# Designing a minibinder against GrpE

The target is protein GrpE from an unclassified Erysipelothrix.

Target sequence: MLEIETLKNDYLKTFADTENLKKRLQREHEQTRKYRIQSFALSVLPVIDNLERALSQDTSDEAFREGVKMIYDRLMASLLAEGVEPIEALNQPFDPNIHQAMMMEEVEGVEPNTVVMELQKGYMLKDRILRASLVKVSQ

Starting binder sequence: DEEEAEELAEQAELLAPVISDVIDLFKKYSKKNPNLDKEKFKKYAKKAEKAIKRVKEIAKSDKKDVKEMKELIKELVELILKILKLL

Here is the predicted structure of the unmutated complex.
């Protein structure tokens, strides 16, 4: 009788351990699939940065600007479909988890610790940081 | 592995229209601006077309060389950036 109870308890423990391992492995597999595009998205960010710079330049050639805009929109739409989204930075409270302060400046009329300039746009992949925003923060 | 190779093929399919658009933009703009470096453009565009063809070739093969596909995708992104910087 006691030996039977011991074997039952050992079986239940082994079964529970197996189920916990299975749940952990399933969770790790899901994580891998969820973020599989991360390396690719990171490598594309400089292309996006370059397109944004071209769009911000003063030029009278509207056909050129429209061509750059079309390429930018296509690339951004493709990345958005994969879960890549820009981080909101300008005029937000500084958050060291998603922003990286490159400069600090006293700005009259602005609360301390506020993002006053976005130097480089940051991006999220779903709920993970791909690249923090580079910002100037008020003091 | 075949799942990773399929994902890399999808990344190439995403980049193909982007590269085509960048090449078309350069050709259109070069007609208005003769100072653009057309020799570097031709070199980069040829390399980009070759790399896209190679990724698709590997994706259809029985032996899927994931390492080569990753290198080709990285090269494609770099070539897009190089062409844009000529503008």
């Amino acid at each position: 009788m006691l030996e039977i109870e011991t074997l039952k308890n050992d079986y239940l423990k082994t079964f529970a351990d197996t189920e916990n391992l299975k749940k952990r492995l399933q969770r790790e597999h899901e994580q891998t699939r969820k973020y599989r595009i991360q390396s690719f998205a990171l490598s594309v960010l400089p292309v996006i940065d370059n397109l944004e710079r071209a769009l911000s330049q003063d030029t009278s050639d509207e056909a050129f600007r429209e061509g750059v805009k079309m390429i930018y929109d296509r690339l951004m739409a493709s990345l958005l479909a994969e879960g890549v989204e820009p981080i909101e930075a300008l005029n937000q409270p500084f958050d060291p988890n998603i922003h990286q302060a490159m400069m600090m400046e006293e700005v009259e009329g602005v609360e301390p610790n506020t993002v006053v300039m976005e130097l480089q746009k940051g991006y999220m992949l779903k709920d993970r940081i791909l690249r923090a925003s580079l910002v100037k923060v008020s003091q | 592995d075949e799942e990773e190779a399929e994902e890399l093929a999808e990344q190439a399919e995403l980049l193909a229209p982007v590269i085509s658009d960048v090449i078309d933009l350069f050709k259109k703009y070069s007609k208005k601006n003769p100072n653009l470096d057309k020799e570097k453009f031709k070199k980069y565009a040829k390399k980009a077309e070759k790399a896209i063809k190679r990724v698709k070739e590997i994706a259809k093969s029985d032996k899927k060389d994931v390492k080569e596909m990753k290198e080709l995708i990285k090269e494609l992104v770099e070539l897009i950036l190089k062409i844009l910087k000529l503008l």

All structures and binding outcomes here are predictions from models of the binder with its target, and none has been measured.

## 1. L84Y+L87E

How does L84Y+L87E, at the binder's C-terminal end, compare with the starting design, which serves as the current lead?

Prediction: The variant scores below the lead and is dropped. In the lead, binder L84 rests against target L51, and binder L87 against target F64. The variant cannot be placed reliably, so its contacts are unknown. A bulky tyrosine or a charged glutamate could each suit these hydrophobic partners poorly.

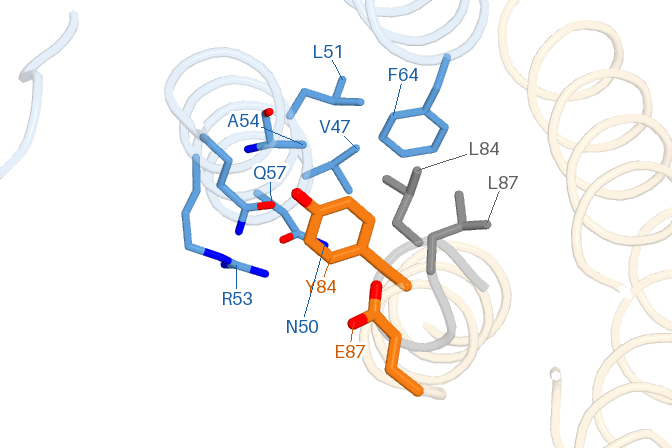
L84Y+L87E is laid onto the earlier design's pose near target L51 and F64, with old side chains gray, new ones orange and target residues blue. Dashes in these pictures mark polar contacts in a single prediction; the text counts only contacts that most of the models share.

## 2. L81I

What happens with L81I in the binder's third helix?

Prediction: The replacement is predicted to be tolerated, with no gain, and the lead stands. Binder L81 lies against target P46, V47 and N50. Isoleucine keeps the size and hydrophobic character, which may explain the tie, although the variant's pose is too uncertain to show whether those contacts survive.

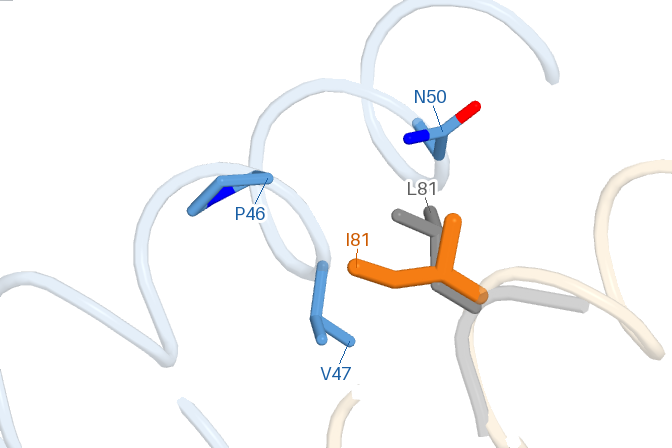
L81I is shown with target P46, V47 and N50.

## 3. E39K

Does the charge reversal E39K in the binder's second helix matter?

Prediction: Predicted affinity is about the same, and the replacement is not kept. Neither glutamate nor lysine makes a consistent contact with the target, so the charge here probably has little bearing on the interface.

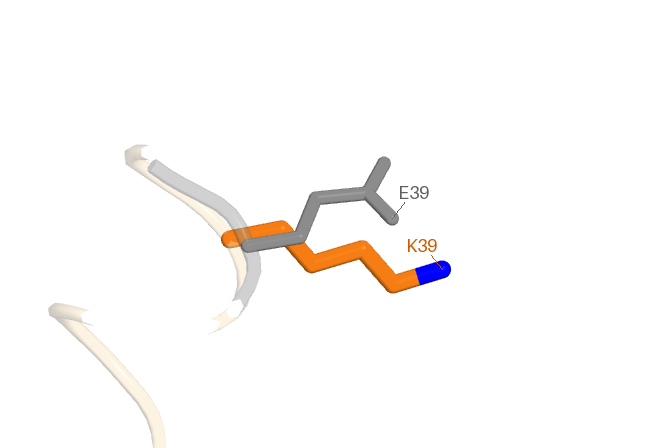
E39K is shown with no target residue close enough to draw.

## 4. E7R

What does E7R do near the start of the binder's first helix?

Prediction: Predicted affinity is lower, so E7 stays. The glutamate lies against target R36 and forms a salt bridge with it. The variant has no dependable pose, but arginine would replace that attraction with a pairing of positive charges, a likely cause of the loss.

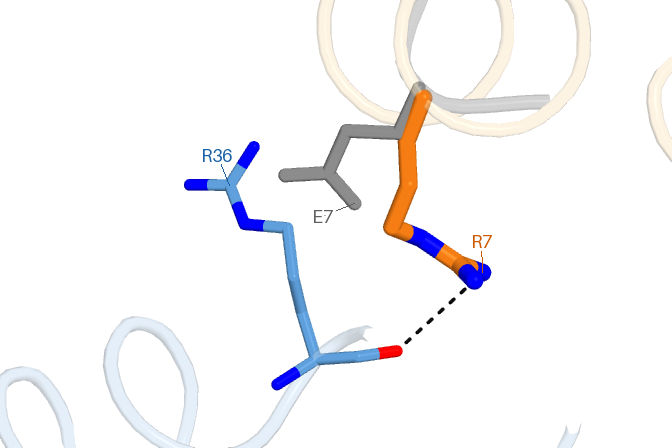
E7R is shown with target R36.

## 5. V22T

How does V22T in the binder's first helix fare?

Prediction: It scores level with the lead and is set aside. Binder V22 sits against target I71, whereas the similarly shaped but more polar threonine only grazes it. This hydrophobic contact apparently can loosen at little cost.

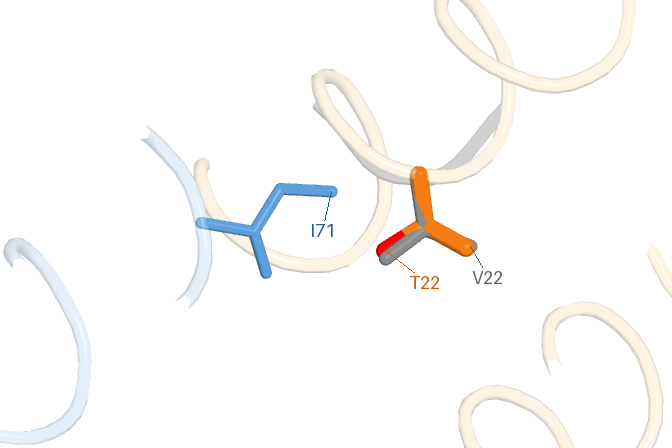
V22T is shown with target I71.

## 6. L15K+L84M

What follows from L15K+L84M, in the binder's first and third helices?

Prediction: The pair is predicted to be damaging and is discarded. In the lead, binder L15 meets target F40, and binder L84 meets target L51. The variant's placement is uncertain. Lysine would bring charge to a hydrophobic contact, while methionine is a milder change, but their effects cannot be separated.

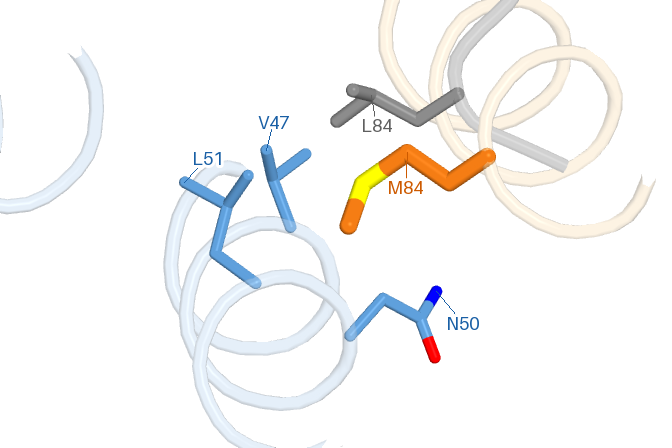
L84M is shown with target V47, N50 and L51.

## 7. V77H+L81W

How does the binder's third helix respond to V77H+L81W?

Prediction: The variant scores below the lead, which is retained. Binder V77 touches target S43 and V44, and binder L81 touches target P46, V47 and N50. No trustworthy pose emerges for the variant. Both new side chains are larger and carry rings, so either could crowd this stretch of target helix.

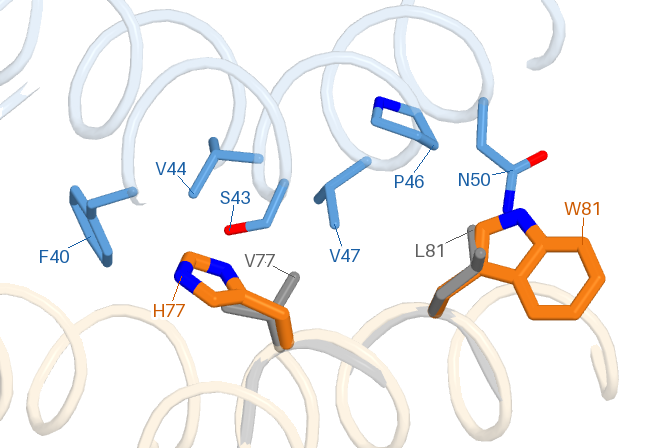
V77H+L81W is laid onto the earlier design's pose near target S43, V44, P46, V47 and N50.

## 8. L84I

What is the effect of L84I in the binder's third helix?

Prediction: The replacement is predicted to be tolerated but does not displace the lead. Isoleucine keeps leucine's contact with target L51, and elsewhere binder V18 comes against target R74. An aliphatic side chain of the same size seems to serve equally well here.

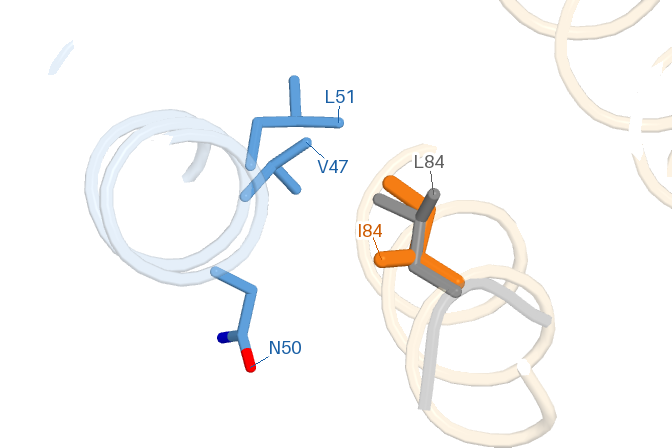
L84I is shown with target V47, N50 and L51.

## 9. P17V

What does P17V do in the middle of the binder's first helix?

Prediction: Predicted affinity is much higher, and this variant becomes the current lead. Both proline and valine lie against target R74. Binder Q11 gains a contact with target I37 and binder L14 with target R74, while binder L25 loses target I71 and binder V77 loses target V44.

These exchanges do not obviously explain so large a gain. Proline lacks the backbone NH needed for a helical hydrogen bond, so removing it may let the helix settle better along the target.

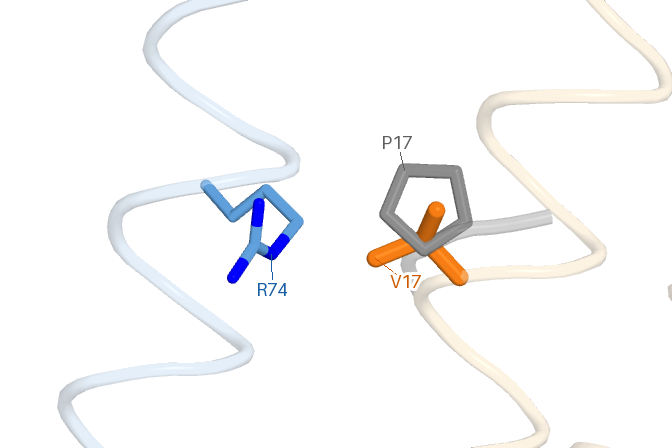
P17V is shown with target R74.

## 10. K32E

How does K32E, late in the binder's first helix, compare with the current lead?

Prediction: It scores below the lead, and K32 is kept. The lysine forms a salt bridge with D61 in a target loop. Glutamate instead puts a negative charge near that aspartate, so lost attraction and added repulsion probably account for the decline.

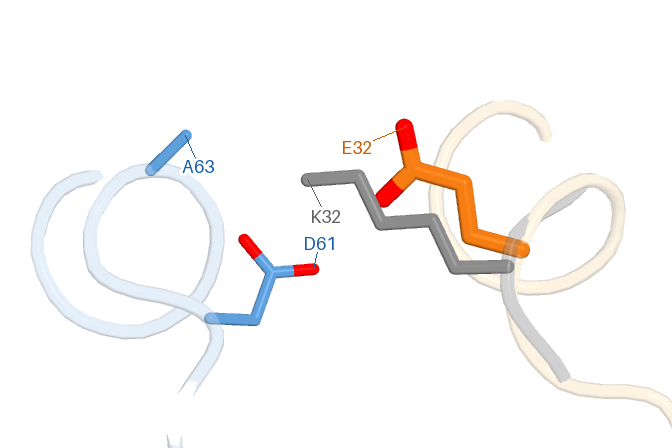
K32E is shown with target D61 and A63.

## 11. L25S

What happens with L25S in the binder's first helix?

Prediction: Predicted affinity is much lower, and the variant is rejected. Binder L25 fits against target F64, G67 and V68, where the glycine leaves room for a neighboring side chain. The variant cannot be positioned with confidence. Small, polar serine would leave this hydrophobic patch unfilled, suggesting that the leucine is an anchor.

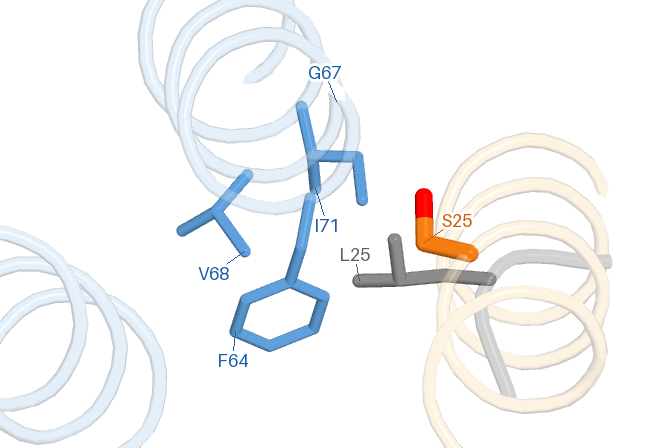
L25S is shown with target F64, G67, V68 and I71.

## 12. K32N+I80W

What comes of K32N+I80W, in the binder's first and third helices?

Prediction: The combination is predicted to be severely damaging, leaving the lead unchanged. In the lead, binder K32 pairs with target D61, and binder I80 rests on target V47. The variant's binding mode is unresolved. Neutral asparagine cannot form the salt bridge and tryptophan may be too large, but the share of each is unknown.

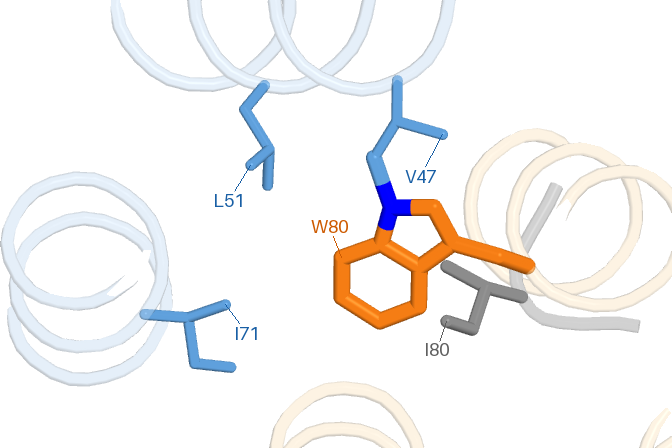
I80W is shown with target V47, L51 and I71.

## 13. E7D+L87A

How does E7D+L87A, near opposite ends of the binder, fare?

Prediction: The variant scores above the current lead and takes its place, carrying P17V along. Aspartate keeps both the side-chain contact and the salt bridge with target R36, consistent with a preference for negative charge here. Alanine at the binder's terminus only brushes target F64, which leucine touched more fully. The contacts do not explain the gain, and neither replacement can be credited alone.

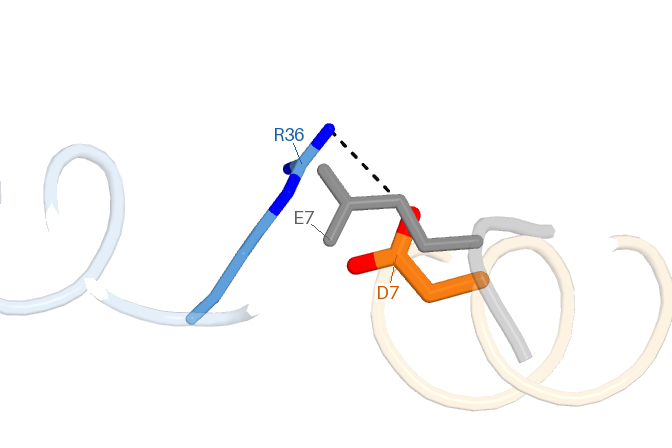
E7D is shown with target R36.

## 14. N35K+L81N

What is the effect of N35K+L81N, in a binder loop and the third helix?

Prediction: The pair is predicted to be advantageous, and both replacements join the lead. Binder position 35 has no lasting target contact before or after. Where binder L81 lay against target P46, V47 and N50, asparagine still touches V47 and hydrogen-bonds to its backbone and to N50.

Nearby, binder L84 gains a backbone hydrogen bond with target R53, and binder K85 meets target N50. Binder D7 loses its packing with target R36 but keeps the salt bridge. A compact amide plausibly suits this partly polar site, though a contribution from N35K cannot be excluded.

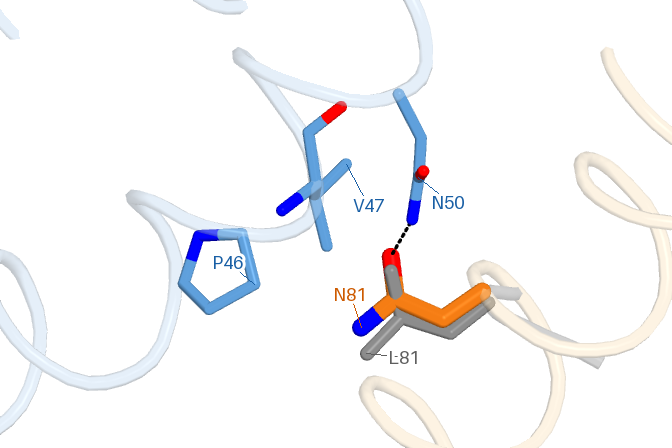
L81N is shown with target P46, V47 and N50.

## 15. V17A

What does V17A do in the binder's first helix?

Prediction: Predicted affinity is essentially unchanged, so V17 remains. Valine's packing against target R74 gives way to a backbone hydrogen bond with that residue, and binder A87 comes against target F64. Since alanine serves about as well, the earlier gain probably owes more to removing proline than to adding valine.

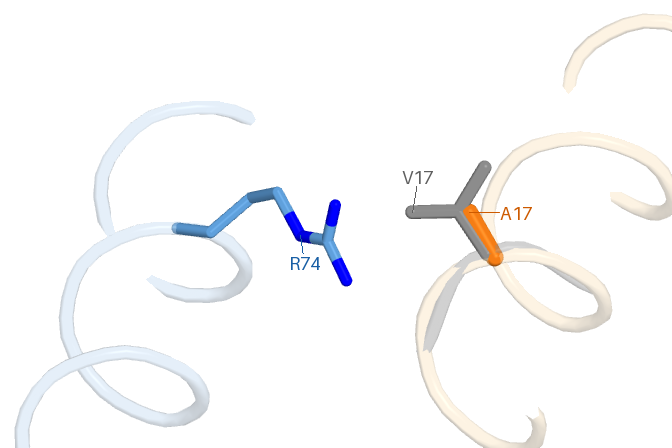
V17A is shown with target R74.

## 16. Y29F+I73G

How does Y29F+I73G, in the binder's first and third helices, compare?

Prediction: This variant scores below the lead and is not adopted. Phenylalanine preserves tyrosine's contact with target F64, but glycine loses isoleucine's contact with target F40. Glycine also tends to destabilize helices, making I73G the likelier cause, although neither replacement is tried alone.

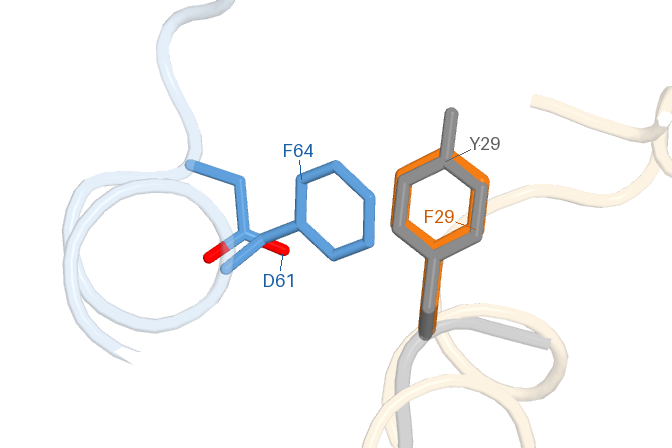
Y29F is shown with target D61 and F64.

## 17. D21M

What happens with D21M in the binder's first helix?

Prediction: The variant scores about even with the lead, so D21 stays. Aspartate touches target I71 and forms a salt bridge with target R74. Methionine gives up the bridge and lies along target M70, I71 and R74, while binder V17 loses its contact with R74. Broader nonpolar contact may offset the lost charge pair.

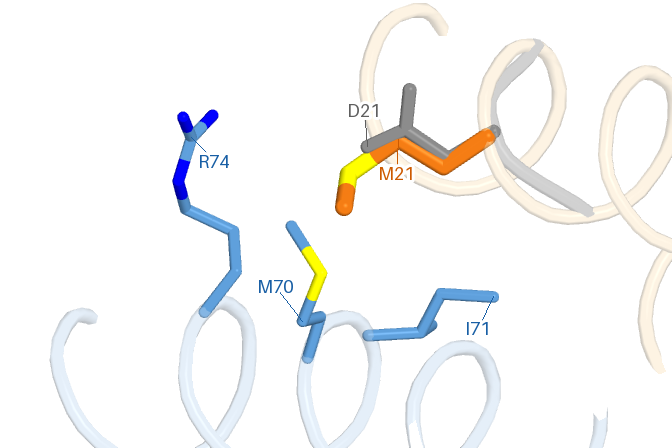
D21M is shown with target M70, I71 and R74.

## The resulting design

The best design overall is variant 14, carrying E7D+P17V+N35K+L81N+L87A. Its predicted affinity is much higher than the starting design's, and its interface is modeled with confidence.

Final binder sequence: DEEEAEDLAEQAELLAVVISDVIDLFKKYSKKNPKLDKEKFKKYAKKAEKAIKRVKEIAKSDKKDVKEMKELIKELVELINKILKLA

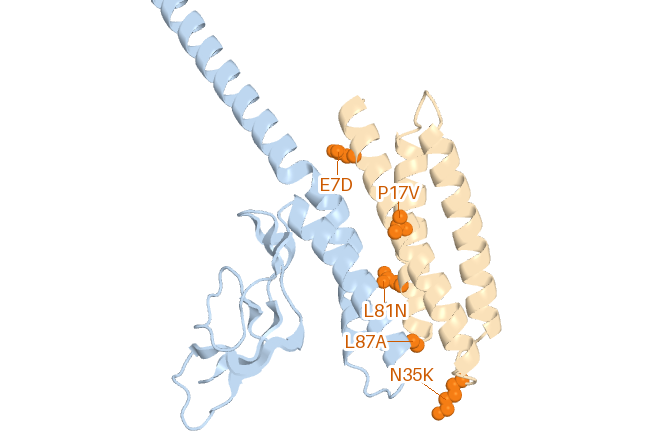
The whole final complex is shown with the target pale blue, the binder pale orange and side chains that differ from the start as orange spheres.

## What this target wants from a binder

The predictions favor hydrophobic side chains along the binder's first and third helices. Binder L25, against target F64, G67 and V68, is the clearest anchor, with binder F26 and Y29 also meeting F64. Binder Q11, L14, L15 and I73 cover target F40, while binder I80 and L84 cover target V47 and L51. Leucine or isoleucine suits binder position 84.

At the ends of the first helix, the models favor an acid at binder position 7 for target R36 and a lysine at 32 for target D61. Binder position 21 accepts aspartate or methionine beside target I71 and R74, and position 17 accepts valine or alanine. Asparagine at 81 offers hydrogen bonds to target V47 and N50, though it is tried only with N35K.

The predictions argue against proline at binder position 17, reversed charges at 7 or 32, and a small polar residue at 25. On the weaker evidence of paired replacements, they also disfavor lysine at 15, glycine at 73, and bulky rings at 77, 80, 81 or 84.